Biochemist: The target is an integron-associated effector binding protein domain-containing protein from Secundilactobacillus paracollinoides: MFEKEFLTMTPYKIETRDAFTVYAIGTQLSLGNHDFSAIFKEKRTFEKQLKDDGIQAKLDAGATSDLHYAINESYHHKMMYYLGVDADHALTGDEAGRLIEFPAGPYLVVPHAAADVDTLRNELSGTTFGDIIGRLEGYAYVGGPNAVAETGTNDQGLVTGEMLVPLVEQ

The starting binder is a nanobody, numbered sequentially rather than by an antibody scheme: QVQLVESGGGLVQPGRSLRLSCAASGYILEHLFVAWYRQAPGKQRELVASISDDGITDYADSVKGRFTISRDNGKNTVYLQMNSLKPEDTAVYYCNVPLQGYWGQGTQVTVSS

This is the structural model for those sequences.
Amino acid sequence: MFEKEFLTMTPYKIETRDAFTVYAIGTQLSLGNHDFSAIFKEKRTFEKQLKDDGIQAKLDAGATSDLHYAINESYHHKMMYYLGVDADHALTGDEAGRLIEFPAGPYLVVPHAAADVDTLRNELSGTTFGDIIGRLEGYAYVGGPNAVAETGTNDQGLVTGEMLVPLVEQ
Amino acid sequence: QVQLVESGGGLVQPGRSLRLSCAASGYILEHLFVAWYRQAPGKQRELVASISDDGITDYADSVKGRFTISRDNGKNTVYLQMNSLKPEDTAVYYCNVPLQGYWGQGTQVTVSS
Repeated sequence: MFEKEFLTMTPYKIETRDAFTVYAIGTQLSLGNHDFSAIFKEKRTFEKQLKDDGIQAKLDAGATSDLHYAINESYHHKMMYYLGVDADHALTGDEAGRLIEFPAGPYLVVPHAAADVDTLRNELSGTTFGDIIGRLEGYAYVGGPNAVAETGTNDQGLVTGEMLVPLVEQ
Repeated sequence: QVQLVESGGGLVQPGRSLRLSCAASGYILEHLFVAWYRQAPGKQRELVASISDDGITDYADSVKGRFTISRDNGKNTVYLQMNSLKPEDTAVYYCNVPLQGYWGQGTQVTVSS
């Protein structure tokens, strides 16, 4: 048997979405890191800290869905990373907490499954921004929050999710 | 296909200048955080310069006063102007939007007598 399945191009679609809001805790990423593996380690360390400090449990308790969002955004001169849940109000008292509004409009949606959540996020980010987005006709990413929404586990035990990128028509 | 493409590298003598370009498709760079990195043989990749979503620039100490990052929104392009080049600036130079987790081919800059 051949190993063709991991070489298959990731499917994507463009969908119009209503606006939605995520309550998330943010951290500033270091631009001084040597490579993306250092940035990914910084993201993993942040996630572990939220879990260890009981903050993720507070988010989960107040969430209006089971989705977990990992959000990237250039925001107020900073390269920001957020971890959050669906909510329309603050779920914690943290200064780093923010209600992030995802605008209504067209979205690039890239579904994926991977062995764990870190792999899911890294592969979706790399495939989306390293390949798919340059192939879109009539649309562009202009900034604003982009997210990987973790959606669950499939029948093979893989973690599932979607990259969500707000687009503008050109 | 092509997302962020670096160009403008070459072989130059010390003290000379080069301007690198980072052109994009699928991205509108006007409001994105864009950074230049470089990697010399046998070294780890290092941040050189950045331009924020609202135009704030920052530089590594080793290049301050010699390099300038800028953005031309009409051409959807970010530039790195490199003046007073030194042999230690020899590297492959990469641009990216730092949150995306990929690297392009880069452009080679070689500063040698």

Where does it sit?

Structural biologist: Across the target's helix bearing F129 and G130, strands bearing N72, S74 and M79, and loops bearing L31, H77 and Y141. The binder's CDR1 lies along target Y141, CDR2 meets target H77, and CDR3 reaches between target M79 and the helix. Every structure and effect on binding here is computed, not measured.

Biochemist: Binder L99, in CDR3, touches target N72, and its backbone hydrogen-bonds to S125. In the model, does L99I tighten or loosen the complex?

Structural biologist: Neither; the modelled complex is about as tight. Isoleucine keeps target N72 and adds F129 and Y141, while binder N96 leaves target F36. The trade seems even, and the starting sequence remains the working design.

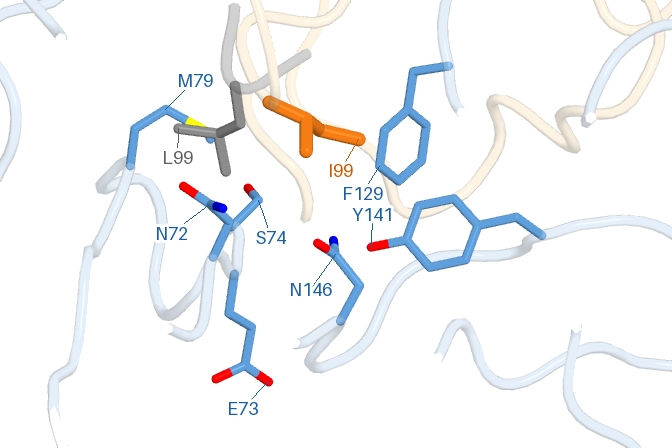
L99I near target N72, F129 and Y141, with the old side chain gray, the new one orange and target residues blue. The close-ups each come from a single predicted structure, whose polar contacts are dashed; the text goes by what most predictions agree on, which may be fewer bonds.

Biochemist: Binder G101, also in CDR3, only grazes target F36, F40, S125 and G126. Say whether G101A hurts or helps predicted binding.

Structural biologist: Neither. Alanine still only brushes target F36, F40 and G126, so a methyl group probably buries too little to matter. Glycine stays.

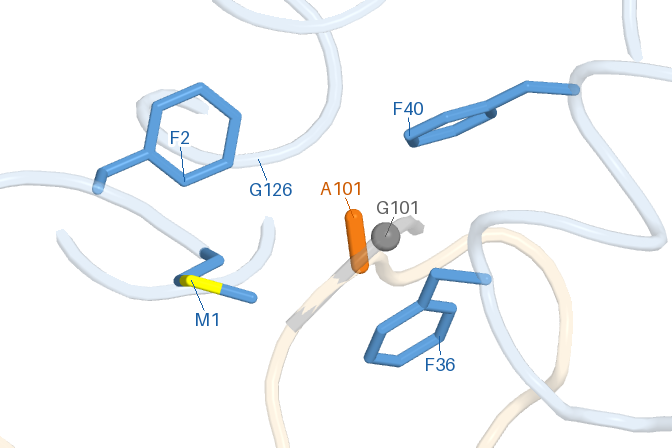
G101A near target F36, F40 and G126.

Biochemist: In CDR1, binder L32 rests against target Y141. Is the L32V variant predicted to be better, worse or the same?

Structural biologist: Far worse, and the model cannot place it on the target with confidence. Valine is shorter and branches next to the backbone, so it might miss the ring or disturb CDR1, but without a reliable structure that is conjecture.

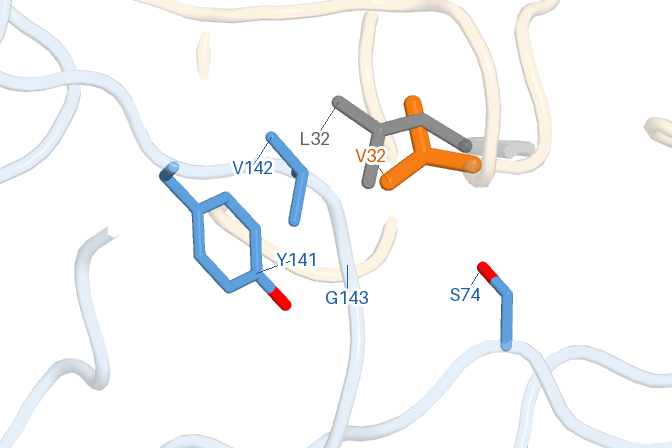
L32V laid onto the earlier design's pose, near target Y141 and V142.

Biochemist: Back to binder G101, which skims target F36 and F40. Claim: G101E makes a better predicted binder. Agree or disagree?

Structural biologist: Disagree; it's about equal. Glutamate lies against both target rings and forms a salt bridge with K43, while binder L99 loses its backbone bond to target S125. The cost of stripping water from the charges may also offset the gain. We keep glycine.

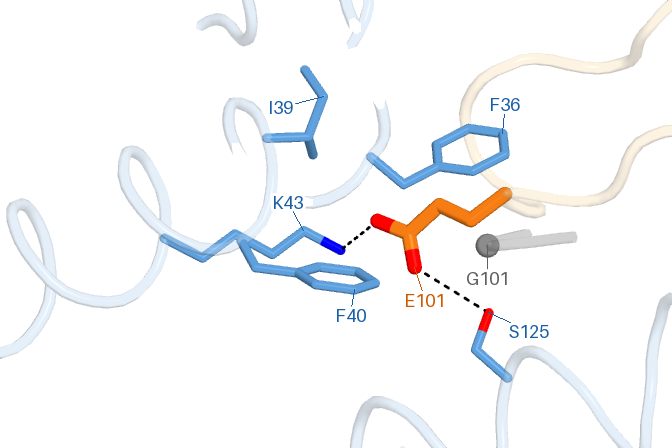
G101E near target F36, F40 and K43.

Biochemist: Binder D53, in CDR2, touches target S74 and hydrogen-bonds to the backbone of H77. Compare D53R with the working design: which binds more tightly in the model?

Structural biologist: The working design. Arginine finds no lasting contact with the target. A carboxylate can accept hydrogen bonds from a loop's backbone amides, whereas arginine is a bulky, positive donor, which probably explains the poor match.

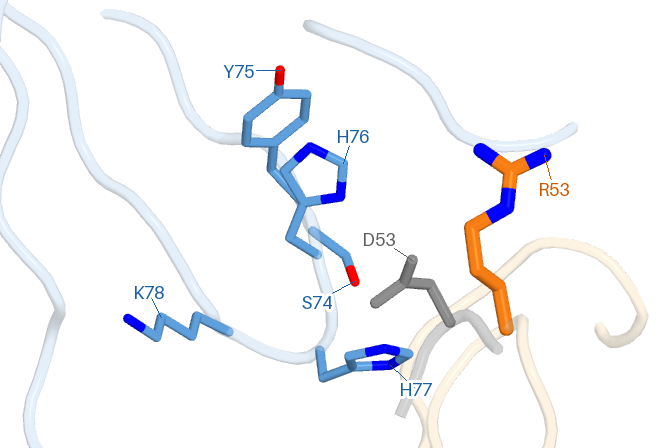
D53R near target S74, H76 and H77.

Biochemist: Binder Y27, in CDR1, nestles among target F129, I133 and Y141 and hydrogen-bonds to the backbone of F129. Does Y27V tighten or loosen the modelled complex?

Structural biologist: It loosens it. Valine makes no stable contact, and binder G26 and I28 lose their backbone bonds to target Y141. The tyrosine appears both to fill a hydrophobic patch and to hold its neighbours in register.

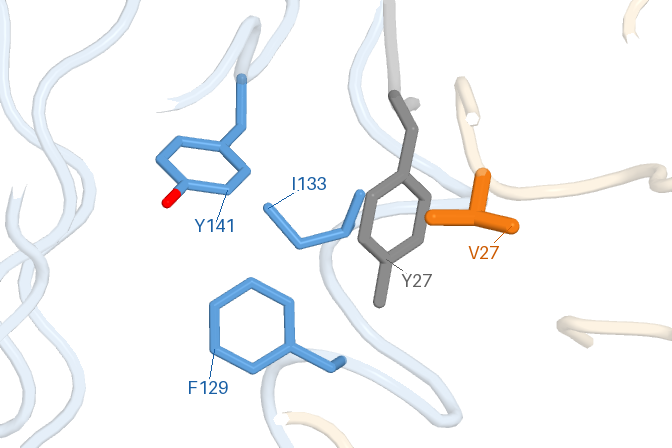
Y27V near target F129, I133 and Y141.

Biochemist: Binder S52, in CDR2, leans on target H77. Does S52D help or hurt in the prediction?

Structural biologist: Neither. The new aspartate hydrogen-bonds to target H77, but binder D53 lets go of target S74 and the H77 backbone. One polar contact seems to replace another, so serine stays.

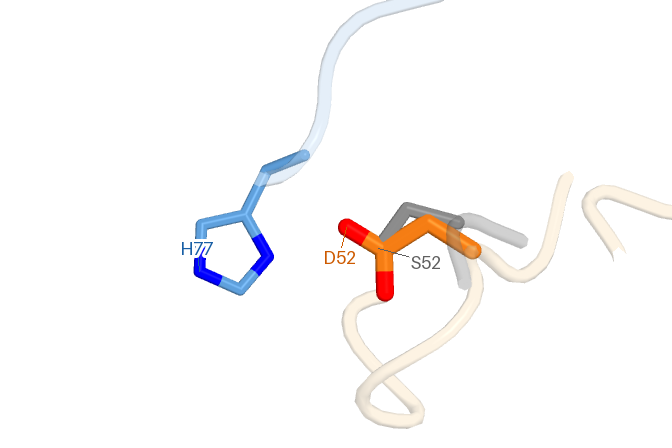
S52D beside target H77.

Biochemist: Take binder Y27 again, against target F129, I133 and Y141. Is Y27I predicted to be better, worse or the same?

Structural biologist: Worse. Like valine, isoleucine fails to engage the target, and the flanking backbone bonds to target Y141 disappear. Hydrophobicity alone seems insufficient, though these variants cannot separate the value of the ring from that of its hydroxyl.

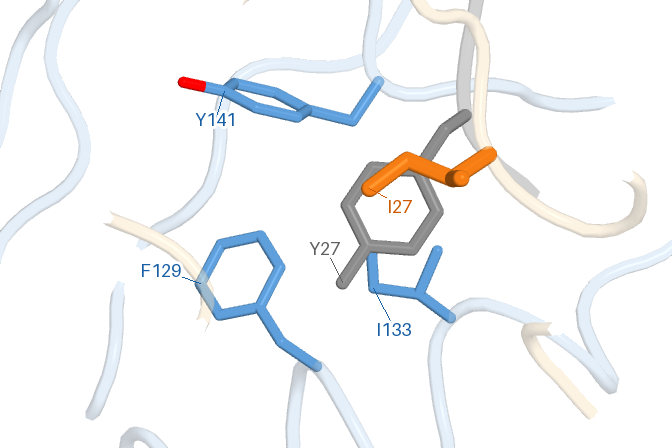
Y27I near target F129, I133 and Y141.

Biochemist: Binder D54, in CDR2, touches and hydrogen-bonds to target H77. Claim: D54E improves predicted binding. Do you agree?

Structural biologist: No, it's about level. The longer acid bonds to target H76 as well as H77, but binder N96 loses target F36 and binder L99 its bond to target S125. Either acid appears to suit these histidines, and aspartate stays.

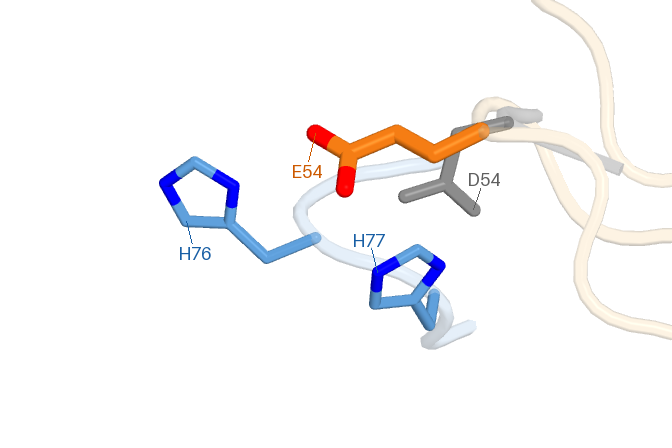
D54E near target H76 and H77.

Biochemist: Binder Y102, in CDR3, lies over target G130. Which is predicted to bind more tightly, Y102H or the working design?

Structural biologist: Neither; they look equivalent. Histidine covers target G130 too. Glycine leaves a flat spot on a helix, which either ring can probably occupy. Tyrosine stays.

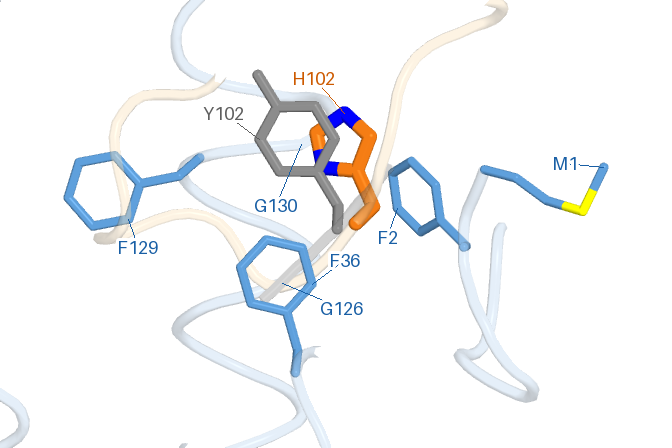
Y102H near target G126, F129 and G130.

Biochemist: Binder G26, in CDR1, hydrogen-bonds backbone to backbone with target Y141. Does G26E tighten or loosen the computed complex?

Structural biologist: It loosens it. Glutamate holds no steady contact, binder I28 loses target A140 and its backbone bond to Y141, and binder L32 leaves that ring. Glycine may allow a backbone shape or close approach that glutamate cannot.

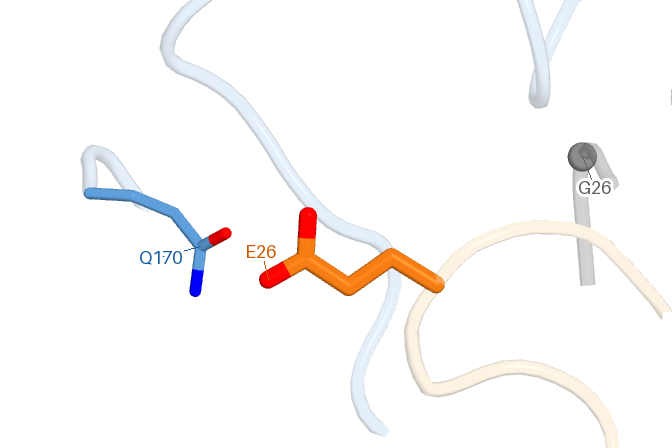
G26E near target Q170, with the old binder laid onto the new pose.

Biochemist: Binder P98, in CDR3, contacts target L31 and M79. Say whether P98L hurts or helps predicted binding.

Structural biologist: It helps, and this becomes the working design. Leucine keeps target M79 and trades L31 for F129 and Y141. Binder N96 loses target F36, and binder L99 loses target N72 and S125. Reaching the aromatic patch probably outweighs those losses, and removing proline may also let the loop settle differently.

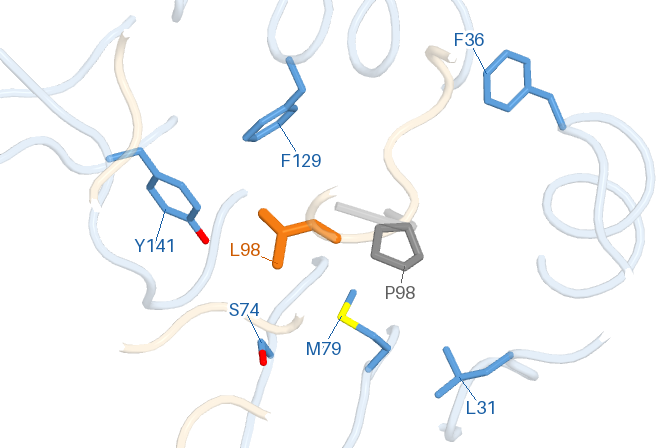
P98L near target L31, M79, F129 and Y141.

Biochemist: Binder G101 now lightly brushes target F2, F36, S125 and G126. Is G101N better, worse or the same in the model?

Structural biologist: About the same. Asparagine settles against target F36 and F40 without a clear benefit. As with alanine and glutamate, the position seems to offer room but little reward, so glycine stays.

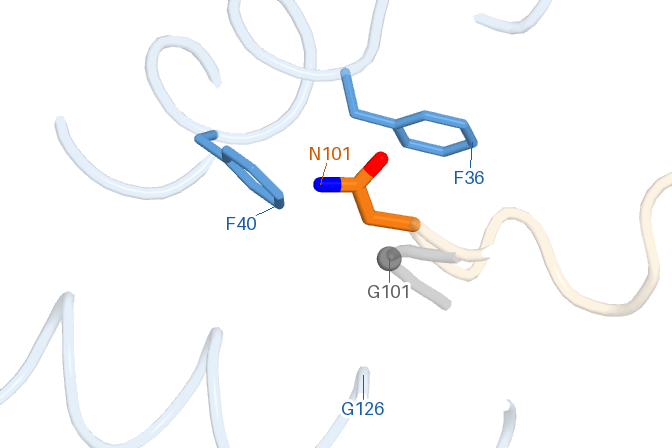
G101N near target F36, F40 and G126.

Biochemist: With P98L in place, binder L32 touches target Y141 and V142. Claim: L32V on this background is a better predicted binder. Agree or disagree?

Structural biologist: Disagree; it is far worse, again with no trustworthy placement on the target. There are no new contacts to interpret, but the same result on both backgrounds suggests that leucine's length or shape matters here.

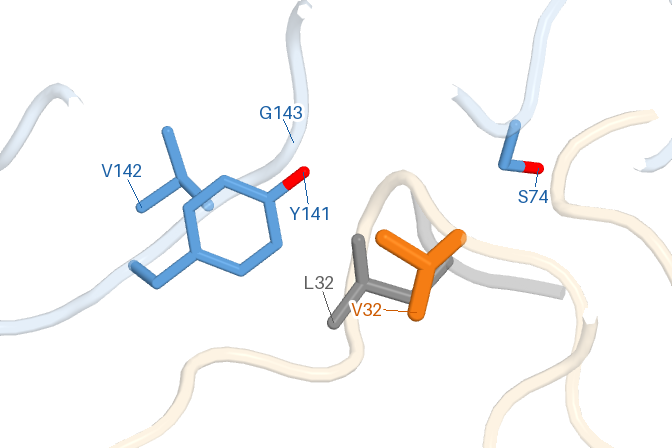
L32V laid onto the pose of the earlier P98L design, near target Y141 and V142.

Biochemist: Binder I56, in CDR2, sits against target H77. Compare I56F with the working design: which binds more tightly in the prediction?

Structural biologist: The I56F variant, so it joins P98L in the working design. Its partner is still target H77, so the contacts alone don't explain the gain. A flat aromatic ring may cover the imidazole better than a branched chain does.

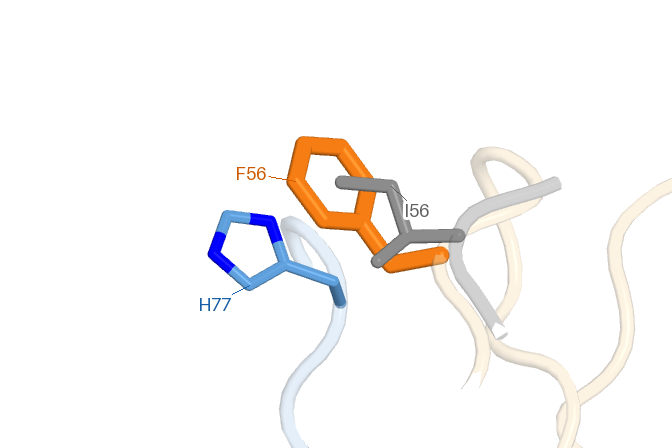
I56F beside target H77.

Biochemist: Binder D53 now touches target S74 and Y75, hydrogen-bonding to S74 and the backbone of H76 and H77. Does D53E tighten or loosen the modelled complex?

Structural biologist: It tightens it, and we carry it forward with P98L and I56F. Glutamate preserves all those interactions and also presses against target H76. The extra methylene probably seats the carboxylate more comfortably. Since arginine was also longer and did worse, length seems useful only with suitable chemistry at the tip.

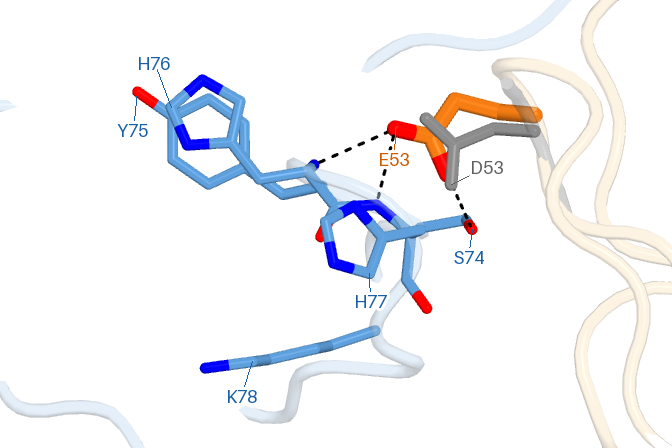
D53E near target S74, Y75, H76 and H77.

Biochemist: Binder L98 lies among target M79, F129 and Y141. Does L98F help or hurt predicted binding?

Structural biologist: It hurts. Phenylalanine touches target L31 and M79, as proline did, and misses F129 and Y141. Binder L99 loses target L29, while binder Q100 and G101 lose hydrogen bonds to target N146 and S125, respectively. The rigid ring probably fits poorly where leucine sits and displaces the loop.

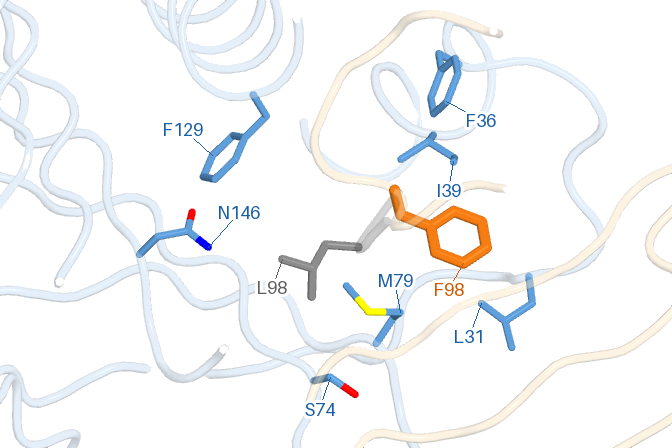
L98F near target L31, M79 and F129.

Biochemist: Binder Q100, in CDR3, contacts target N72 and F129 and hydrogen-bonds to S125 and N146. Is Q100N predicted to be better, worse or the same?

Structural biologist: Worse. Asparagine retains only target F129, and binder L99, G101 and Y102 lose contacts with target L29, S125 and G126, respectively. The same amide on a shorter stalk apparently cannot reach its polar partners.

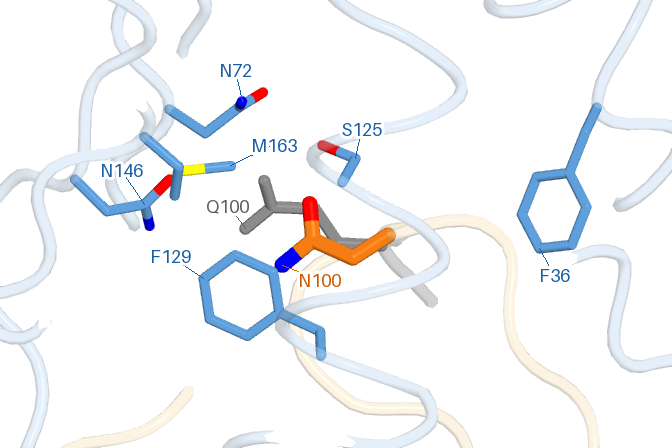
Q100N near target N72, S125, F129 and N146.

Biochemist: Which design comes out best overall?

Structural biologist: The one carrying D53E, I56F and P98L, predicted to bind far better than the start, with a confidently modelled interface: QVQLVESGGGLVQPGRSLRLSCAASGYILEHLFVAWYRQAPGKQRELVASISEDGFTDYADSVKGRFTISRDNGKNTVYLQMNSLKPEDTAVYYCNVLLQGYWGQGTQVTVSS

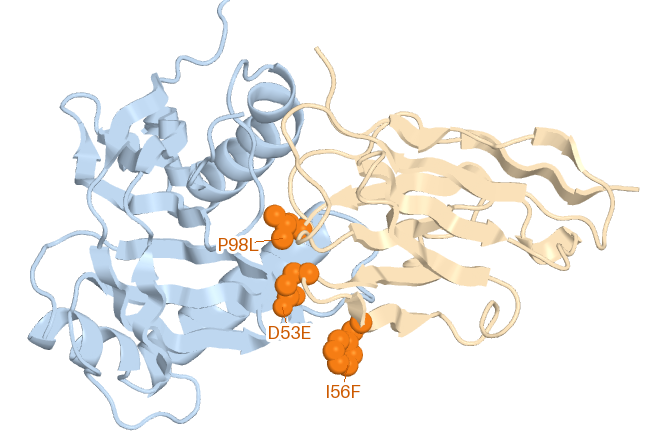
The whole final complex, with the target pale blue, the binder pale orange and the side chains changed by D53E, I56F and P98L as orange spheres.

Biochemist: So what does this target want from a binder?

Structural biologist: The predictions favor covering the hydrophobic patch around target F129 and Y141 with binder Y27, L32 and L98, while binder G26 and I28 pair with the backbone of target Y141. At the target's S74 to H77 stretch, they favor glutamate at binder position 53 and phenylalanine at 56. At binder position 100, they favor an amide long enough to reach target S125 and N146.

Binder positions 52, 54, 99, 101 and 102 tolerate the substitutions tried, but added contacts there bring no clear predicted gain. The changes to avoid in the binder are glutamate at 26, valine or isoleucine at 27, arginine at 53, phenylalanine at 98, asparagine at 100 and, above all, valine at 32.